How can a small protein cover exposed aromatic rings while accommodating the charged side chains around them? That is the problem posed by a largely helical site on the RsbT co-antagonist protein RsbRD N-terminal domain-containing protein from Pyrinomonas.

Target sequence: MSASSALKIMCEGLRSNVDAITLSWVQRVKHSKRIESDERLTLSQLIDNIPEMIEEICELLTQDEGFDFEKLRAASKHGFMRSVEGYALNELLLELEILRDCVFSFIADYIADKRIAGHEAVRALRQINRYFSDDVLFVVEYYLRHGGLRPRSE

Starting minibinder: MVRIIKYESEGRLFEFEIEYKGRLYFIFAYVDDDGDVIFHVANANEDPPEEIEKAIKEFIKKL

Structure prediction before any mutation:
């Protein structure tokens, strides 16, 4: 089996542009008025493992079926470190939303440049969106457990 | 018992691969300013078993 040609092309685009996407994300986070916790971080701490998350997205795109939690290891590490660094939940969620938008903006331009068929493009965007939606759910559940509400332990 | 298969460290963050009671755990452990260790199970949104936390704390103490 193989992933579709379009998904592989988009994955190669993401991998080749990890630094550009990451720097775009950093700029947007630093200019956001709704995130303050980043002011206490060095640039290296702020970047954290964002490049690894982009690689994780690429791994998802090359899979034909499903997504499991093991593929969120980079995302899980990022959420943990932000919690340790004292981010409020809304700040972390906004960081993730900004990252989703940076990735989508890149992919939209890349789809046009490579003339990727609309059906293939929609399929890829749905998978990328699911990555972020699953990460948001994980982060919310983590904060509920540690923010004074007890998550179900079973 | 708890078997630490491997670990890596970067600053105050430790990453462990651990076998315990037939299950493989991937654990993040962060040592805060007070020397307390905060844990996160990478593959699940749960706390690690107490024996794993104890083993990790003893391992870090000996470094």
């Amino acid at each position: 089996m193989s992933a579709s040609s379009a998904l592989k092309i988009m994955c190669e685009g993401l991998r080749s542009n990890v630094d550009a996407i990451t720097l775009s994300w950093v700029q947007r986070v630093k200019h956001s008025k709704r995130i303050e916790s980043d002011e206490r971080l060095t640039l290296s701490q702020l970047i954290d493992n964002i490049p690894e998350m982009i690689e994780e997205i690429c791994e998802l795109l090359t899979q034909d079926e499903g997504f499991d939690f093991e593929k969120l290891r980079a995302a899980s590490k990022h959420g943990f470190m932000r919690s340790v660094e004292g981010y409020a939940l809304n700040e972390l969620l906004l960081e993730l939303e900004i990252l989703r938008d940076c990735v989508f903006s890149f992919i939209a331009d890349y789809i046009a440049d490579k003339r990727i068929a609309g059906h293939e493009a929609v399929r890829a965007l749905r998978q990328i969106n699911r990555y972020f939606s699953d990460d948001v759910l994980f982060v919310v559940e983590y904060y509920l457990r540690h923010g004074g509400l007890r998550p179900r332990s079973e | 018992m708890v078997r630490i298969i491997k670990y890596e460290s970067e600053g105050r963050l430790f990453e462990f691969e651990i076998e315990y009671k037939g299950r493989l755990y991937f654990i993040f452990a962060y040592v805060d300013d007070d020397g307390d260790v905060i844990f996160h199970v990478a593959n699940a949104n749960e706390d690690p078993p107490e024996e794993i936390e104890k083993a990790i704390k003893e391992f870090i103490k000996k470094l």

All structures here are computed rather than measured, as is every verdict on whether binding rises, falls or holds. Each step modifies the reference, the best design so far. The binder has 63 residues, so any higher residue number belongs to the target.

## Step 1: Two glutamates

Problem: What happens when E15A in strand 2 accompanies E46M in a loop?

Solution: The variant underperforms in silico. E15 forms a salt bridge with target K77, whereas E46 only grazes R145. Losing the bridge is a plausible cause, but the variant cannot be placed reliably on the target.

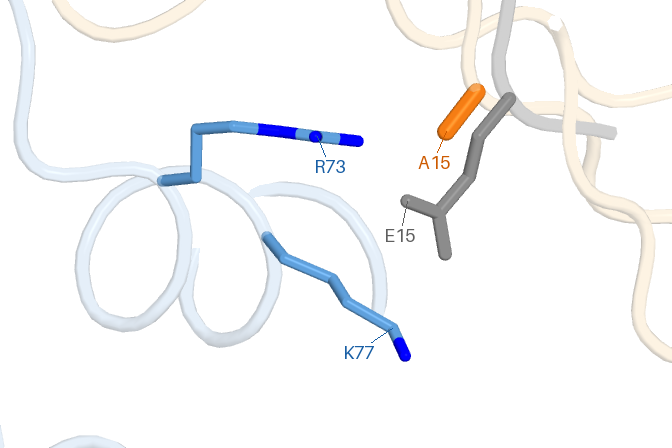
E15A is shown near target R73 and K77, with the old side chain gray, the new one orange and target residues blue. The close-ups each come from a single predicted structure, whose polar contacts are dashed; the text goes by what most predictions agree on, which may be fewer bonds.

## Step 2: Hydroxyl and leucine

Problem: How do F28Y in strand 3 and the loop substitution A42L fare?

Solution: They underperform in silico. In the reference, F28 rests against target S76, K77 and F80, and the A42 backbone hydrogen-bonds to S76. Extra bulk may crowd this area, though no dependable pose emerges.

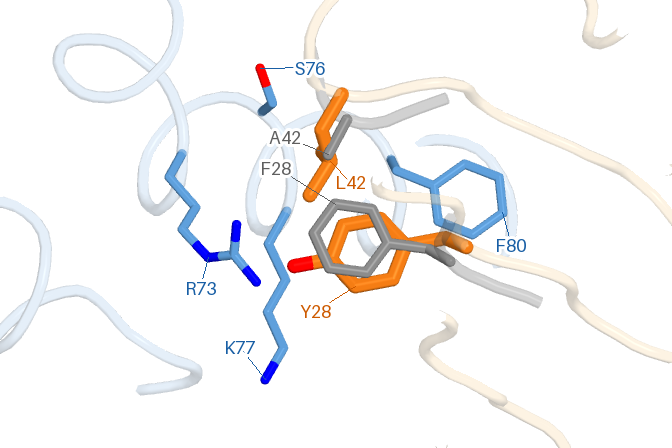
F28Y and A42L appear with target R73, S76, K77 and F80.

## Step 3: Exchanging polarity

Problem: What follows from F26H in strand 3 with N45I in a loop?

Solution: This pair outperforms the start in silico and becomes the reference. H26 keeps the packing against target R73. I45 gives up asparagine's hydrogen bond to the F138 backbone but retains contact with F138, E141 and Y142 and adds R145. Binder N43 also reaches E70. A hydrocarbon plausibly suits the aromatic patch, although neither substitution is tested alone.

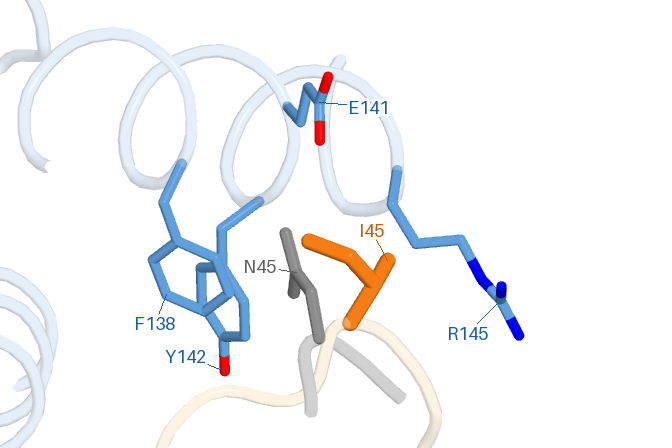
N45I is drawn with target F138, E141, Y142 and R145.

## Step 4: Neighbours in strand 4

Problem: What do F39M and H40Q do together?

Solution: They outperform the reference in silico, and both carry forward. Position 39 still only brushes target F80 and Y142. Q40 lies against both rings but lacks histidine's S76 hydrogen bond and F138 contact. These contacts do not explain the gain.

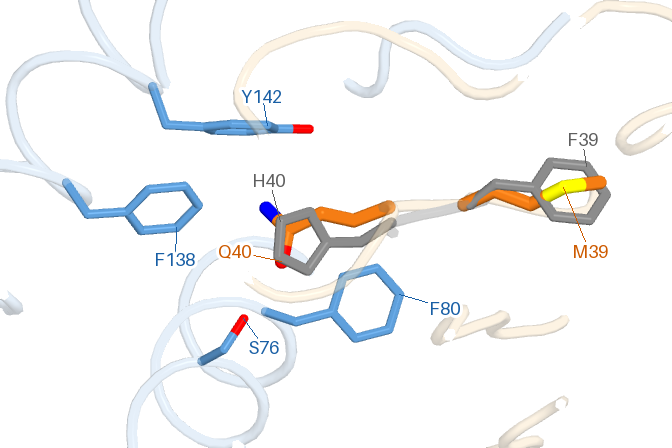
H40Q and F39M appear beside target S76, F80, F138 and Y142.

## Step 5: Adding charges

Problem: Where do V37D in strand 4 and A42R lead?

Solution: The design underperforms in silico. Position 37 has no persistent target contact, but R42 brings positive charge against target R73. Binder E17 and H26 lose their salt bridge and hydrogen bond to that arginine. New bridges from E8 and E15 apparently fail to compensate.

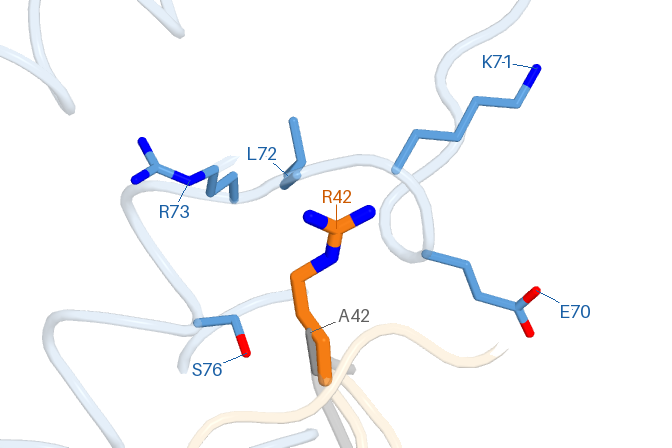
A42R is shown with target E70 through R73, and S76.

## Step 6: Along strand 2

Problem: What is the effect of E15G with E17K?

Solution: In silico, the pair underperforms by a wide margin. The salt bridges from E15 to target K77 and from E17 to R73 vanish, as does the H26 hydrogen bond to R73. This basic stretch seems to need acidic partners.

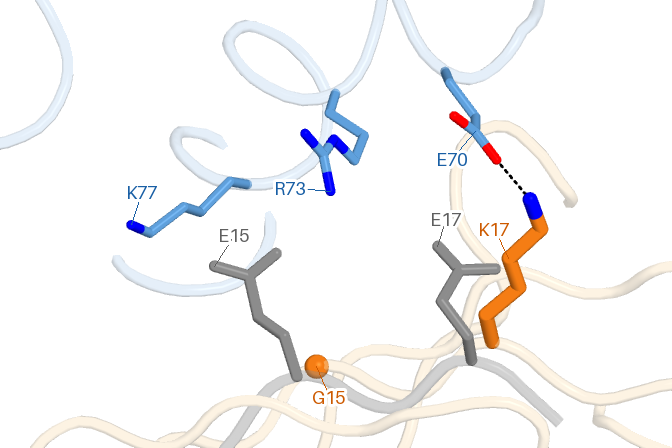
E15G and E17K appear with target E70, R73 and K77.

## Step 7: Amide and ring

Problem: How does strand 4 respond to D36N and Q40F?

Solution: The variant greatly underperforms in silico. D36 is peripheral, while Q40 sits against target F80 and Y142. A rigid phenyl ring may fit poorly there, but without a trustworthy pose this remains conjecture.

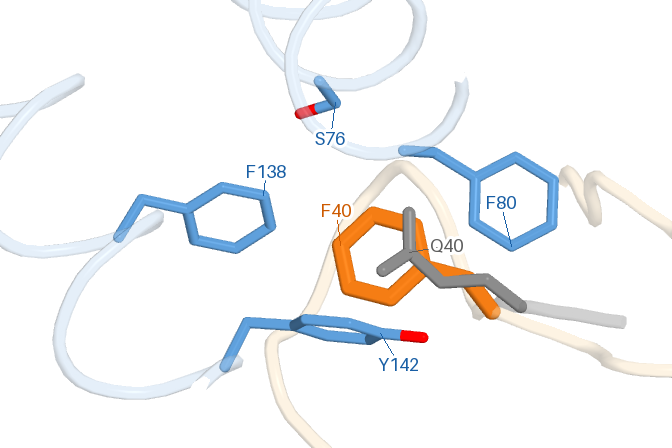
Q40F is drawn near target S76, F80, F138 and Y142.

## Step 8: Tyrosine and proline

Problem: What if F28Y comes with A42P?

Solution: This combination underperforms heavily in silico. Y28 keeps the ring's contacts and hydrogen-bonds to the target R73 backbone, and binder Q40 and N43 gain hydrogen bonds too. However, E15 stops packing against K77. Proline, which hardly meets S76, may strain the loop, or the hydroxyl may be costly to bury.

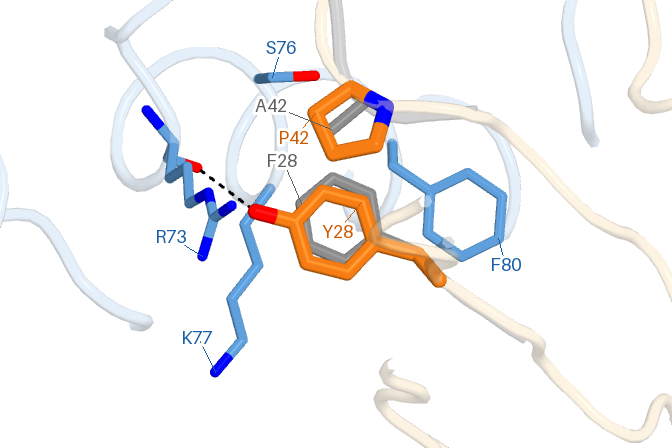
F28Y and A42P are shown beside target R73, S76, K77 and F80.

## Step 9: Methionine and glycine

Problem: What comes of D32M in strand 3 with N43G in a loop?

Solution: The result outperforms in silico and is the new reference. M32 lightly touches target V84 and R150. G43 sheds asparagine's packing on E70 and L72 while keeping the backbone hydrogen bond to S76. Glycine may relax the loop, or removing the aspartate may help.

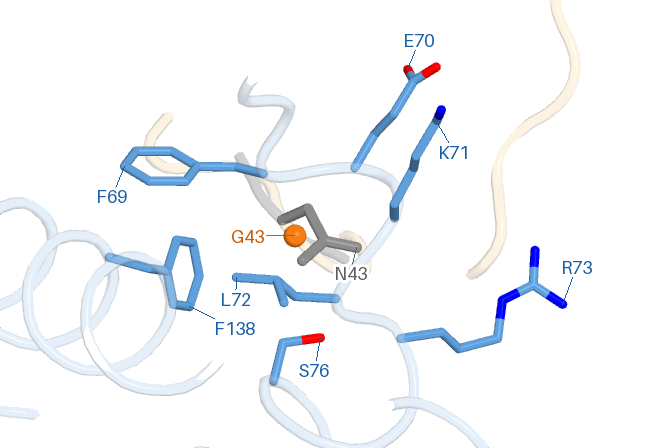
N43G appears with target F69 through R73, S76 and F138.

## Step 10: Relocating a ring

Problem: How does F28N combine with I45F?

Solution: Together they underperform in silico. N28 loses contact with target S76. F45 reaches L137 but no longer packs against Y142 or R145, and its backbone hydrogen bond shifts from H146 to R145. Either position may now fit less closely.

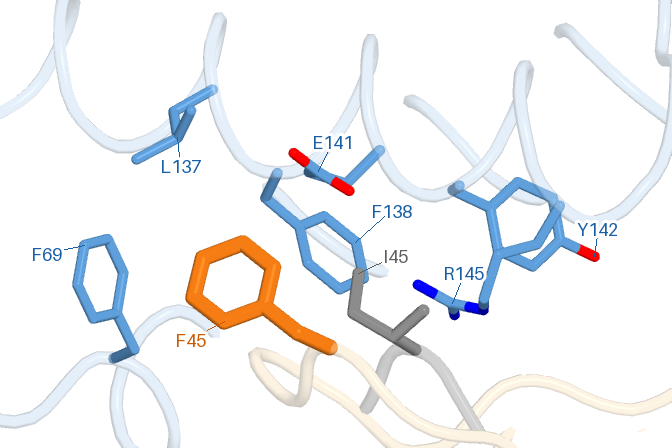
I45F is drawn among target F69, L137, F138, E141, Y142 and R145.

## Step 11: Strand 1 and the helix

Problem: Where do I5L and K62R leave the design?

Solution: It roughly matches the reference in silico, and neither substitution is kept. Both are conservative, and neither position steadily contacts the target before or after.

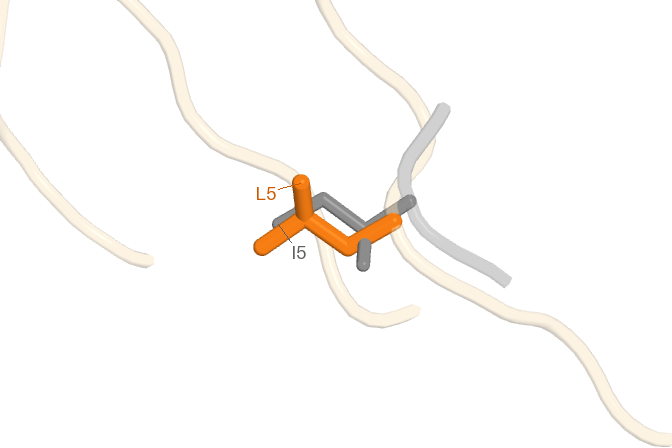
I5L is shown with no target residue near enough to draw.

## Step 12: Two isoleucines

Problem: What results from I38D in strand 4 with I45Y?

Solution: The design underperforms sharply in silico. D38 loses target V84 and sets a charge against F80, probably at a cost in lost hydration. Y45 retains packing on F138 and E141 but gives up that on F69, Y142 and R145.

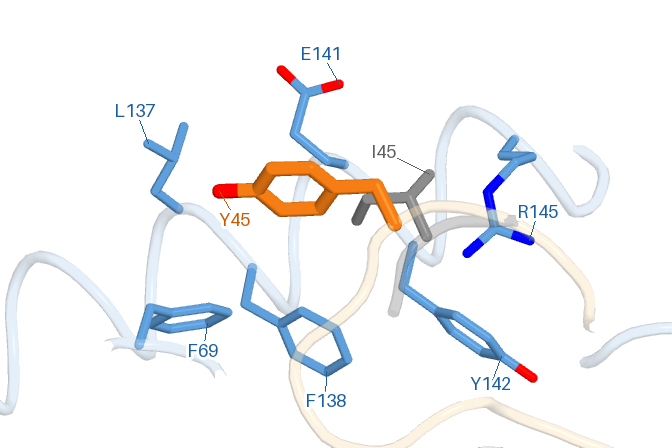
I45Y appears among target F69, L137, F138, E141, Y142 and R145.

## Step 13: Positions 32 and 43

Problem: How do M32Y and G43N compare with the reference?

Solution: They underperform it in silico. Y32 remains at the margin, near target V84 and R152. N43 adds packing on E70, K71 and L72 and a hydrogen bond to the L72 backbone. More contacts need not mean stronger predicted binding.

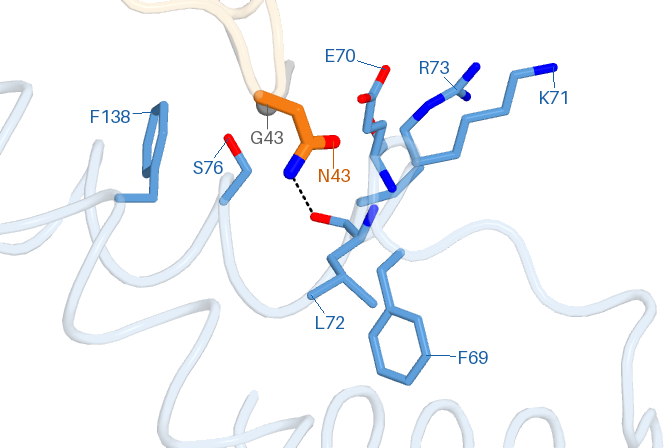
G43N is shown with target F69 through R73, S76 and F138.

## Step 14: Side-chain length

Problem: What does E15D do alongside E46I?

Solution: In silico, this variant underperforms severely. D15 keeps the charge but loses the salt bridge to target K77, suggesting that reach matters. Position 46 still only skims R145. Elsewhere, F28 loses S76 and I45 loses Y142.

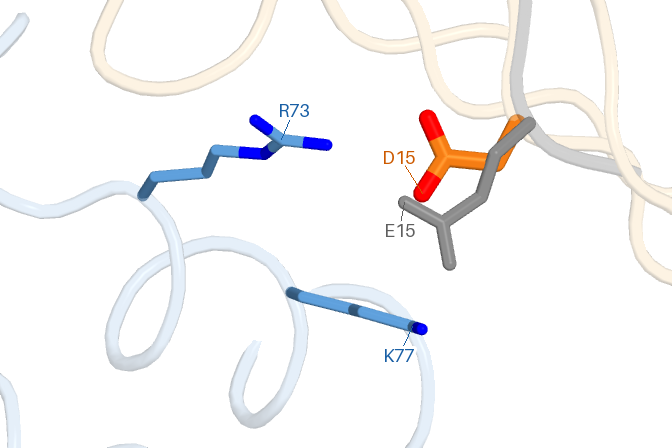
E15D is drawn beside target R73 and K77.

## Step 15: Aspartate and asparagine

Problem: What if I38D is paired with E46N?

Solution: The pair underperforms in silico. N46 gains a hydrogen bond to target R145, but D38 again loses V84. Both designs containing D38 thus point toward a nonpolar residue here.

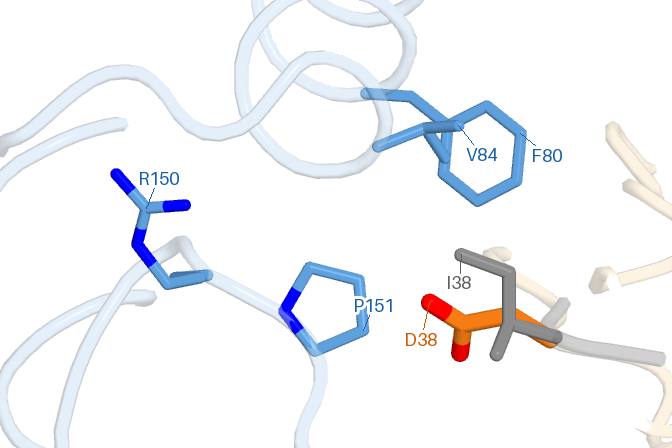
I38D appears with target F80, V84, R150 and P151.

## Step 16: Positions 26 and 43

Problem: How does H26F fare with G43D?

Solution: The variant underperforms by a large margin in silico. F26 still lies against target R73 but cannot hydrogen-bond to it, and the E17 salt bridge disappears too. D43 adds contacts with K71 and L72, yet may restrict the loop, as asparagine may.

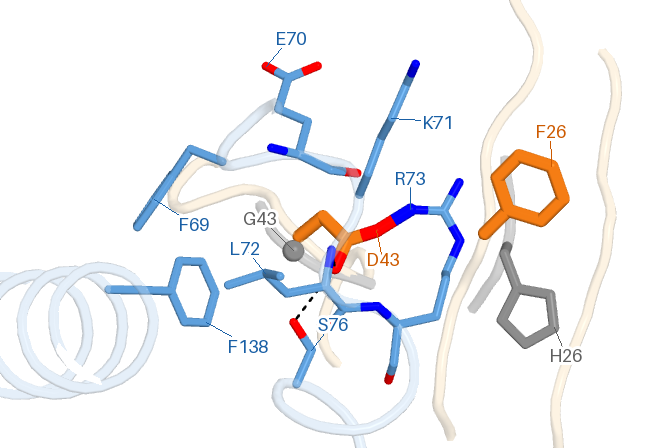
G43D and H26F are shown with target F69 through R73, S76 and F138.

## What the target asks for

The best design is the reference from step 9, carrying F26H, D32M, F39M, H40Q, N43G and N45I. It far outperforms the start in silico, and its interface is predicted with confidence.

Final sequence: MVRIIKYESEGRLFEFEIEYKGRLYHIFAYVMDDGDVIMQVAGAIEDPPEEIEKAIKEFIKKL

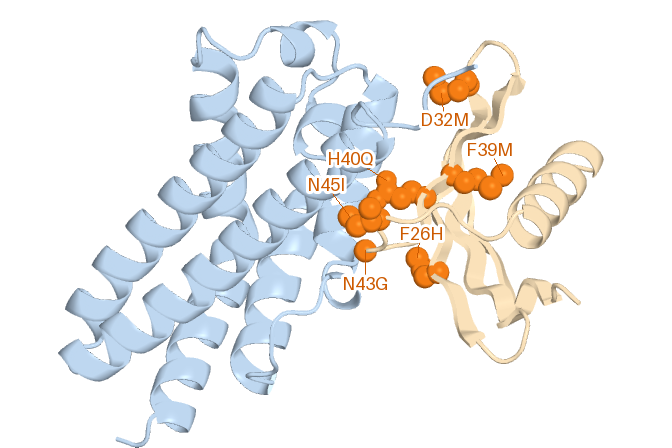
The final complex shows the target in pale blue, the binder in pale orange and side chains that differ from the start as orange spheres.

Because the substitutions come in pairs, preferences at single positions are inferences. The predictions favor a largely nonpolar sheet face, with binder L13, F28, Y30 and I38 covering the patch formed by target F80, M81 and V84. Beside it, they favor glutamates at 15 and 17 to reach K77 and R73, and a histidine at 26 that can hydrogen-bond to R73.

They also favor glutamine at 40 against F80 and Y142, glycine at 43 with its backbone bonded to S76, and a branched aliphatic residue at 45 against F69, F138 and Y142. They argue against shortening or removing the glutamates at 15 and 17, replacing F28 with tyrosine or asparagine, and placing an acid at 38, phenylalanine at 40, aromatic rings at 45, or bulky residues or proline at 42.